Substitutions in a minibinder against a bacterial integron gene cassette protein

Target, an integron gene cassette protein: MEPKNLREGLVCRIVHLDTPASNSLSTAQNTHFRLNGGVMLNPVAAIAVWDRMLALPHGDQMRCHTPRYAICLNFDDGRFYNAAICWDCNNISVSTSGEYSWRTFDAKSEAAQSLLAYIRDLVPDDDTET

Starting binder, 68 residues: MTEIEVIVEFDDGETETFKYKTKSDDYFEILRFFKKYAAEQNKDAKHIKLTIRFEDSDEVFEFKMFLR

Backbone model:
Amino acid sequence: MEPKNLREGLVCRIVHLDTPASNSLSTAQNTHFRLNGGVMLNPVAAIAVWDRMLALPHGDQMRCHTPRYAICLNFDDGRFYNAAICWDCNNISVSTSGEYSWRTFDAKSEAAQSLLAYIRDLVPDDDTET
Amino acid sequence: MTEIEVIVEFDDGETETFKYKTKSDDYFEILRFFKKYAAEQNKDAKHIKLTIRFEDSDEVFEFKMFLR
Repeated sequence: MEPKNLREGLVCRIVHLDTPASNSLSTAQNTHFRLNGGVMLNPVAAIAVWDRMLALPHGDQMRCHTPRYAICLNFDDGRFYNAAICWDCNNISVSTSGEYSWRTFDAKSEAAQSLLAYIRDLVPDDDTET
Repeated sequence: MTEIEVIVEFDDGETETFKYKTKSDDYFEILRFFKKYAAEQNKDAKHIKLTIRFEDSDEVFEFKMFLR
């Protein structure tokens, strides 16, 4: 993925919605998330976070999907890539310009825990737990 | 169309408040607009905090944006 064509990238907290709302994000069919704060990164940093996610070691598929974080990329030509990452469930739901896919990763791996810590440091804290 | 309130806080503590209606469900359009606006209004600011409230929500959403 090339950073020079990236218009912006967002790393954000998300909360599941039963129905779509303003500013909702969808990364899987019939799944909607509300944005709950985030950080807009420059293109180089945003692509680096996305690539780091893609490099996570594979893990066993679990039957849940309760992601708390998302990475969102928008390109100059209107393409978009949205990923909701669930460390509790070893999976990532991905939406790319009208296509949905799933990935697995080992959430207990050092790489996955390091990425989680990095994302938590980037995104503004919300004192109210949900 | 939904009404939103956006508060832009510059890193020197100055704030500006906007209240307007939009039909956009592309959250990047909102963030992109205020990033560009803030960068043009204050050449010295390095980052902003953007606070967004939608009329159909009782929660406040915060975003951090690096301008330069």

The site on the target consists mostly of strand residues: Arg7, Glu8, Leu10, the stretch from Arg34 to Leu41, and Asn74. Nearby loops supply Ser22, Asn23, Asn42 and Asp127. In the starting design, the binder's fourth strand runs alongside the target, with backbone hydrogen bonds from binder Glu62 and Lys64 to target Gly38 and from Lys64 to target Met40. The binder's helix brings Tyr27, Phe28, Leu31 and Arg32 to the adjoining surface.

All structures and outcomes here are computed, and none rests on a binding measurement. Each step alters the binder and is compared with the reference, the best design up to that point.

Step 1. Met65 to Val puts the design far ahead in the prediction. This residue sits on the binder's fourth strand and rests against target Met40 both before and after the substitution. Valine is short, branched and well suited to a strand, so it may steady the pairing edge while keeping the hydrophobic contact. Elsewhere, binder Asp25 gains a hydrogen bond to target Ser22 and contact with target Asn23, while binder Phe61 leaves target Leu35. Val65 is carried forward into the new reference.

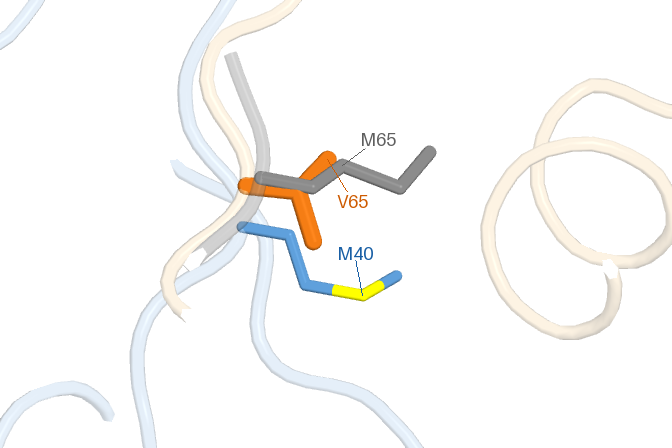
Met65 to Val beside target Met40, with the old side chain gray, the new one orange and target residues blue, as in all the close-ups. In every panel, a dashed line is a polar contact in that particular model; the description keeps to bonds found in a majority of the models.

Step 2. With Glu62 to Asp, the modelled interaction is essentially unchanged. Either residue on the binder's fourth strand makes the same backbone hydrogen bond to target Gly38. That bond does not involve the side chain, which probably explains why shortening the acid matters so little. The reference keeps Glu62.

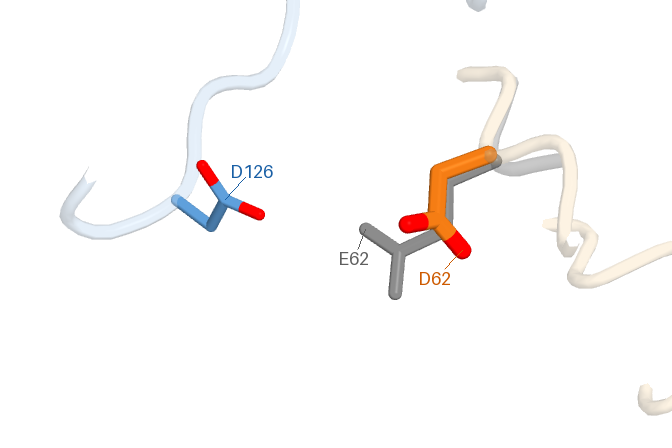
Glu62 to Asp, shown with target Asp126.

Step 3. Asp25 to Gln and Arg32 to Lys together make the design less likely to bind, by the model. In the binder's loop, Gln25 hydrogen bonds to target Asn23 but gives up the aspartate's bond to target Ser22. On the helix, Lys32 still touches target Glu8 without forming the arginine's salt bridge, and its positive charge remains close to target Arg7. Binder Lys35 pairs with Glu8 instead, apparently without making up the loss. Either substitution could be responsible, and neither is kept.

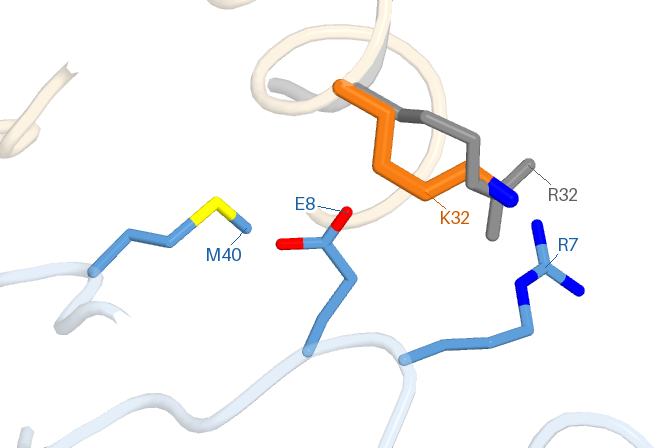
Arg32 to Lys, with target Arg7, Glu8 and Met40.

Step 4. The modelled interaction gets much weaker with Arg32 to Leu and Glu59 to Thr. Leu32 lies against target Arg7, Glu8 and Met40, but cannot form a salt bridge to Glu8. Thr59, in a binder loop, only grazes target Arg34 and Asn36, where the glutamate had paired with Arg34. Binder Asp25 also loses its bond to target Ser22. New contacts do appear, from binder Phe28, Lys35 and Phe54 to target Gly9, Glu8 and Asn23 respectively. The lost charge pairs plausibly outweigh these, though their shares cannot be separated. The reference stands.

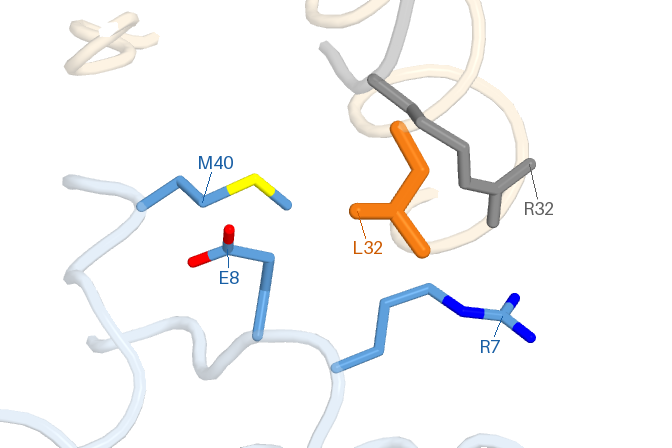
Arg32 to Leu, with target Arg7, Glu8 and Met40.

Step 5. Phe63 to Asn leaves the design far behind in the prediction. In the reference, this ring on the binder's fourth strand covers target Leu10, Gly37 and Gly38. With asparagine, the model can no longer place the binder reliably. Glycines have no side chain and leave a flat stretch of backbone exposed, which a small polar amide probably covers poorly. Phe63 stays.

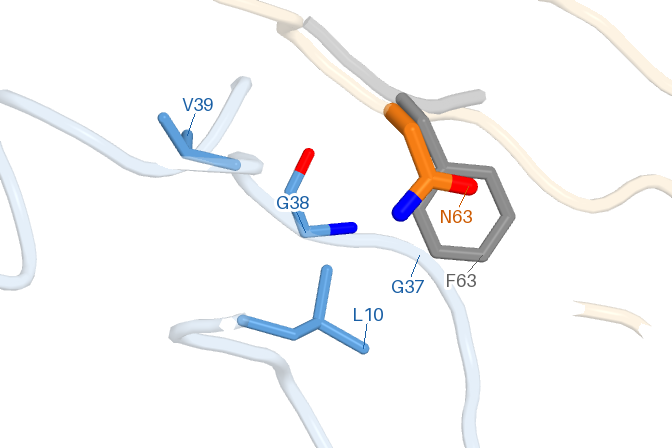
Phe63 to Asn, with target Leu10, Gly37, Gly38 and Val39.

Step 6. Phe28 to Ile combined with Glu62 to Arg makes the binder more likely to bind, by the model. On the helix, Ile28 keeps the ring's contacts with target Glu8 and Leu10 but no longer reaches target Cys72. Arg62 retains the backbone bond to target Gly38. Binder Arg68 gains a backbone hydrogen bond to target Asn42, and binder Phe63 loses touch with target Leu10. A positive charge at position 62 may suit the acidic target segment around Asp127, but the step does not isolate either substitution. Both enter the reference.

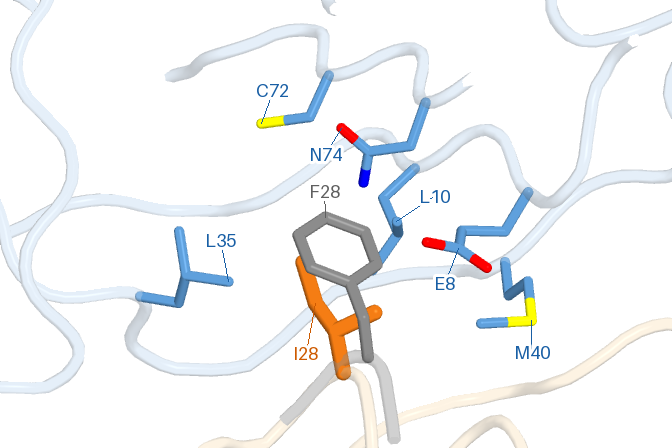
Phe28 to Ile, with target Glu8, Leu10, Leu35, Met40, Cys72 and Asn74.

Step 7. Phe63 to Tyr comes out about level in the prediction. Tyrosine lies over target Gly37 and Gly38 just as phenylalanine does. Binder Phe61 picks up target Asn36, while binder Ile28 slips off target Glu8. Set beside the asparagine result, this suggests that the ring is the useful feature and that an added hydroxyl is tolerated. The reference retains Phe63.

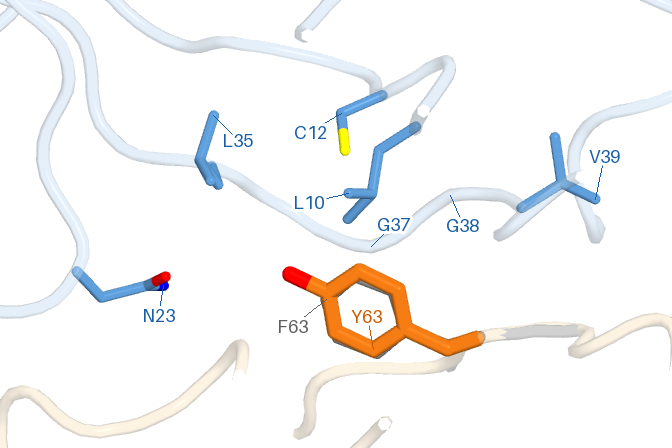
Phe63 to Tyr, with target Leu10, Cys12, Asn23, Leu35, Gly37, Gly38 and Val39.

Step 8. After Phe66 to Gly, the design is far less likely to bind, by the model. Near the end of the binder's fourth strand, Phe66 sits against target Val39 and Leu41 and makes a backbone hydrogen bond to target Met40. The glycine variant has no dependable predicted arrangement on the target. Glycine removes the hydrophobic side chain and makes the backbone more flexible, so both packing and strand pairing may suffer. The substitution is dropped.

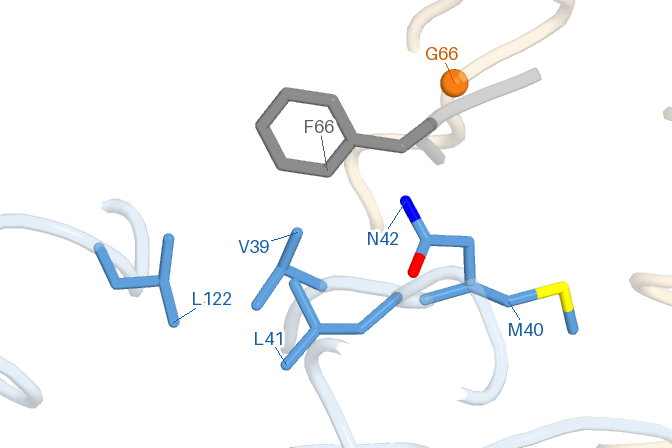
Phe66 to Gly, with target Val39, Met40, Leu41, Asn42 and Leu122.

Step 9. Thr2 to Lys with Tyr27 to Asn leaves the modelled interaction about as strong as before. Position 2, on the binder's first strand, has no lasting contact with the target in either form. On the helix, Tyr27 leans on target Leu35, whereas Asn27 meets target Asn23 and forms a backbone hydrogen bond with it. A hydrophobic contact seems to have been traded for a polar one of similar value. Neither substitution is carried forward.

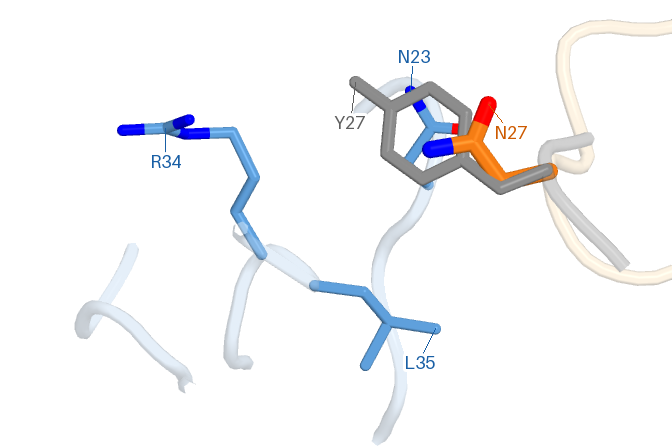
Tyr27 to Asn, with target Asn23, Arg34 and Leu35.

Step 10. Asp26 to Gln and Phe63 to Leu send the design far behind in the prediction, and its position on the target becomes uncertain. Binder Asp26 is a loop residue with no consistent target contact, while Phe63 covers target Gly37 and Gly38. Suspicion therefore falls on the loss of the ring, although this pair alone cannot settle it. The reference is unchanged.

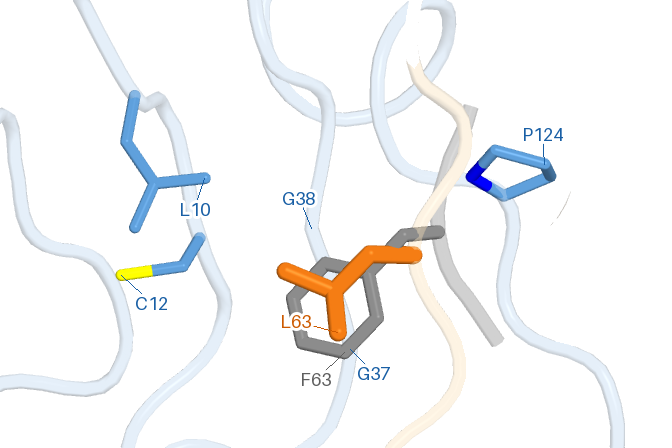
Phe63 to Leu in the paired substitution, with target Leu10, Cys12, Gly37, Gly38 and Pro124.

Step 11. Phe63 to Leu on its own makes the modelled interaction much weaker. Again the model finds no convincing placement, so this substitution is enough to account for the previous result. Leucine is hydrophobic, but its branched side chain lacks a broad, flat face to lay over target Gly37 and Gly38. Taken together, the asparagine, tyrosine and leucine variants point to a need for an aromatic ring. Phe63 remains.

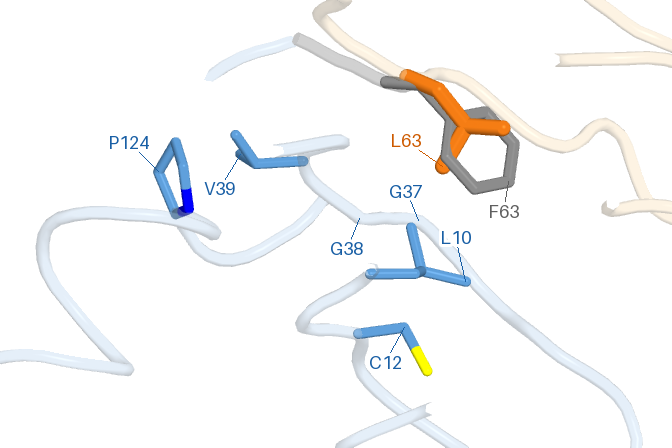
Phe63 to Leu alone, with target Leu10, Cys12, Gly37, Gly38, Val39 and Pro124.

Step 12. With Glu59 to Gly, the design is less likely to bind, by the model. The binder's loop loses its salt bridge to target Arg34, and glycine offers no stable contact in its place. Binder Ile28 also loses contact with target Glu8. This single substitution supports a role for the acid at position 59, consistent with the threonine variant in step 4, though added loop flexibility could contribute. Glu59 is retained.

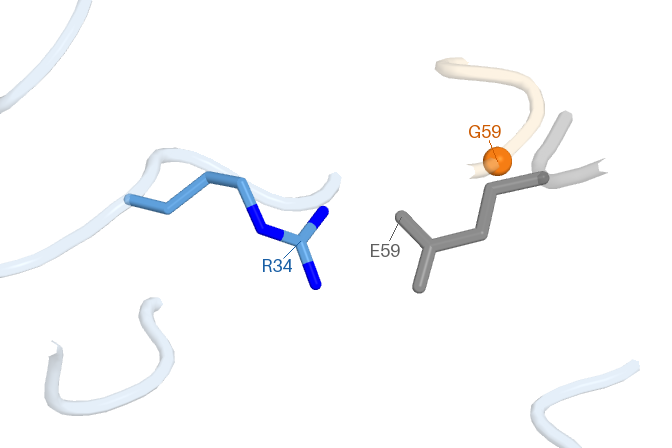
Glu59 to Gly, with target Arg34.

Step 13. Arg32 to Trp comes out behind in the prediction. Tryptophan lies against target Arg7 and Glu8, removing the like charge near Arg7 along with the salt bridge to Glu8. Binder Glu29 now pairs with target Arg7, binder Ile28 shifts from target Glu8 to Asn74, and binder Arg68 loses its bond to target Asn42. As with lysine and leucine here, touching Glu8 appears to be a poor replacement for the arginine's salt bridge. The reference keeps Arg32.

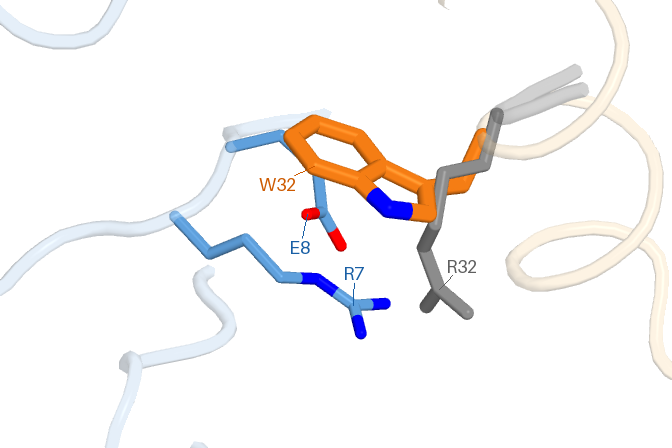
Arg32 to Trp, with target Arg7 and Glu8.

Step 14. The pair Lys35 to His and Arg62 to Asp makes the design far less likely to bind, by the model, and no reliable complex emerges. In the reference, Lys35 on the binder's helix only brushes target Met40, and Arg62 bonds to target Gly38 through its backbone. These contacts do not explain so large a drop. Asp62 could be repelled by the acidic segment around target Asp127, yet it was no worse than glutamate in step 2, so the histidine or the combination may matter. Both are discarded.

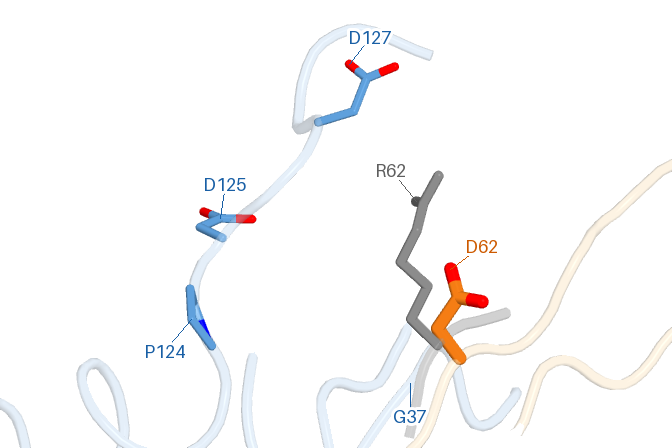
Arg62 to Asp, with target Gly37, Pro124, Asp125 and Asp127.

Step 15. Leu31 to Phe together with Arg32 to Gln greatly weakens the modelled interaction. Before the change, these neighbours on the binder's helix contact target Met40 and the Arg7 and Glu8 pair, respectively. Afterwards the binder has no well-defined placement. The larger ring may crowd Met40, and neutral glutamine cannot form the salt bridge to Glu8, but the two effects are not separated. The reference stays as it is.

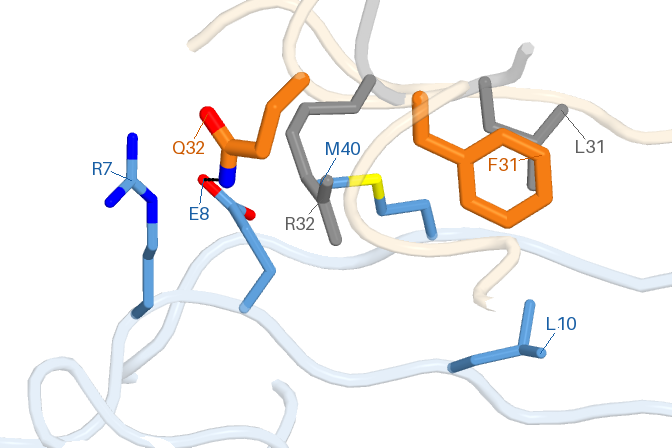
Leu31 to Phe and Arg32 to Gln, with target Arg7, Glu8, Leu10 and Met40.

Step 16. With Thr51 to Lys and Phe54 to Lys, the design comes out ahead in the prediction. Both positions are on the binder's third strand, and neither had a persistent target contact. Lys51 still has none, and Lys54 only skims target Ser22 and Asn23. Binder Tyr27 trades contact with target Leu35 for a backbone hydrogen bond to target Asn23, and binder Phe61 gains contact with target Asn36. The direct contacts explain little, so the benefit may be indirect, and it cannot be assigned to either lysine. Both are kept.

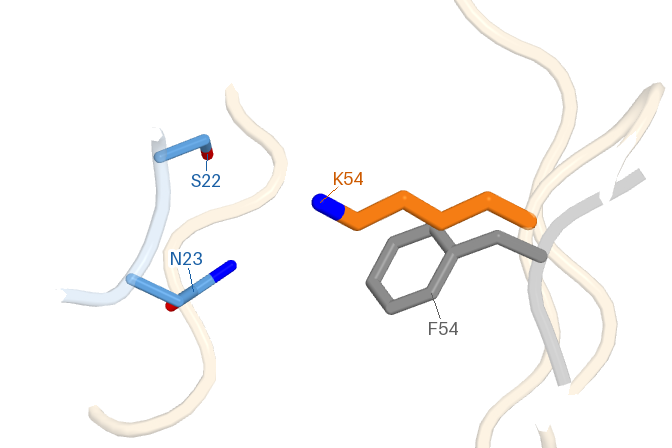
Phe54 to Lys, with target Ser22 and Asn23.

The design from step 16 is the best overall, carrying Phe28 to Ile, Thr51 to Lys, Phe54 to Lys, Glu62 to Arg and Met65 to Val. It comes out far ahead of the start in the prediction, with a confidently modelled interface in which binder Arg62 also forms a salt bridge to target Asp127.

Final binder: MTEIEVIVEFDDGETETFKYKTKSDDYIEILRFFKKYAAEQNKDAKHIKLKIRKEDSDEVFRFKVFLR

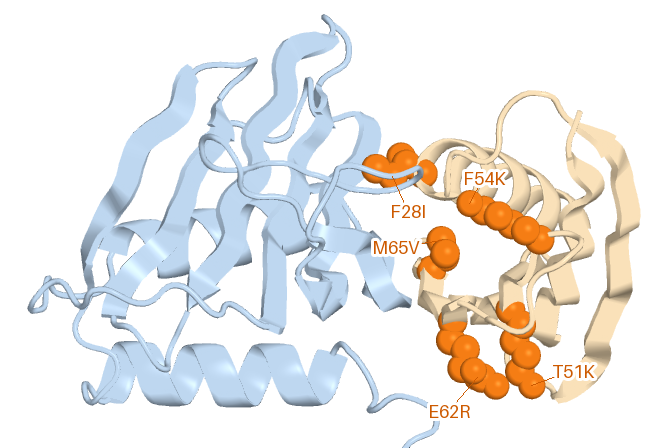
The whole final complex, with the target pale blue, the binder pale orange and the side chains that differ from the start as orange spheres.

Against this target, the predictions favor a binder strand whose backbone pairs with target Gly38 and Met40 through positions 62, 64 and 66. Along that strand, they favor an aromatic ring, Phe or Tyr, at position 63 over target Gly37 and Gly38, valine over methionine at 65 against target Met40, and a large hydrophobic side chain such as Phe at 66 against target Val39 and Leu41.

Around the strand, the predictions favor Arg32 paired with target Glu8 and Glu59 paired with target Arg34. The best design also has Ile28 on target Leu10, Leu31 on target Met40, Asp25 bonded to target Ser22, Arg62 beside target Asp127 and lysines at 51 and 54, although these positions were only changed in combination. Position 27 appears to accept either an aromatic or a small polar residue. The changes to avoid, by the model, are a non-aromatic side chain at 63, glycine at 59 or 66, and giving up either the Glu8 or the Arg34 salt bridge for packing alone.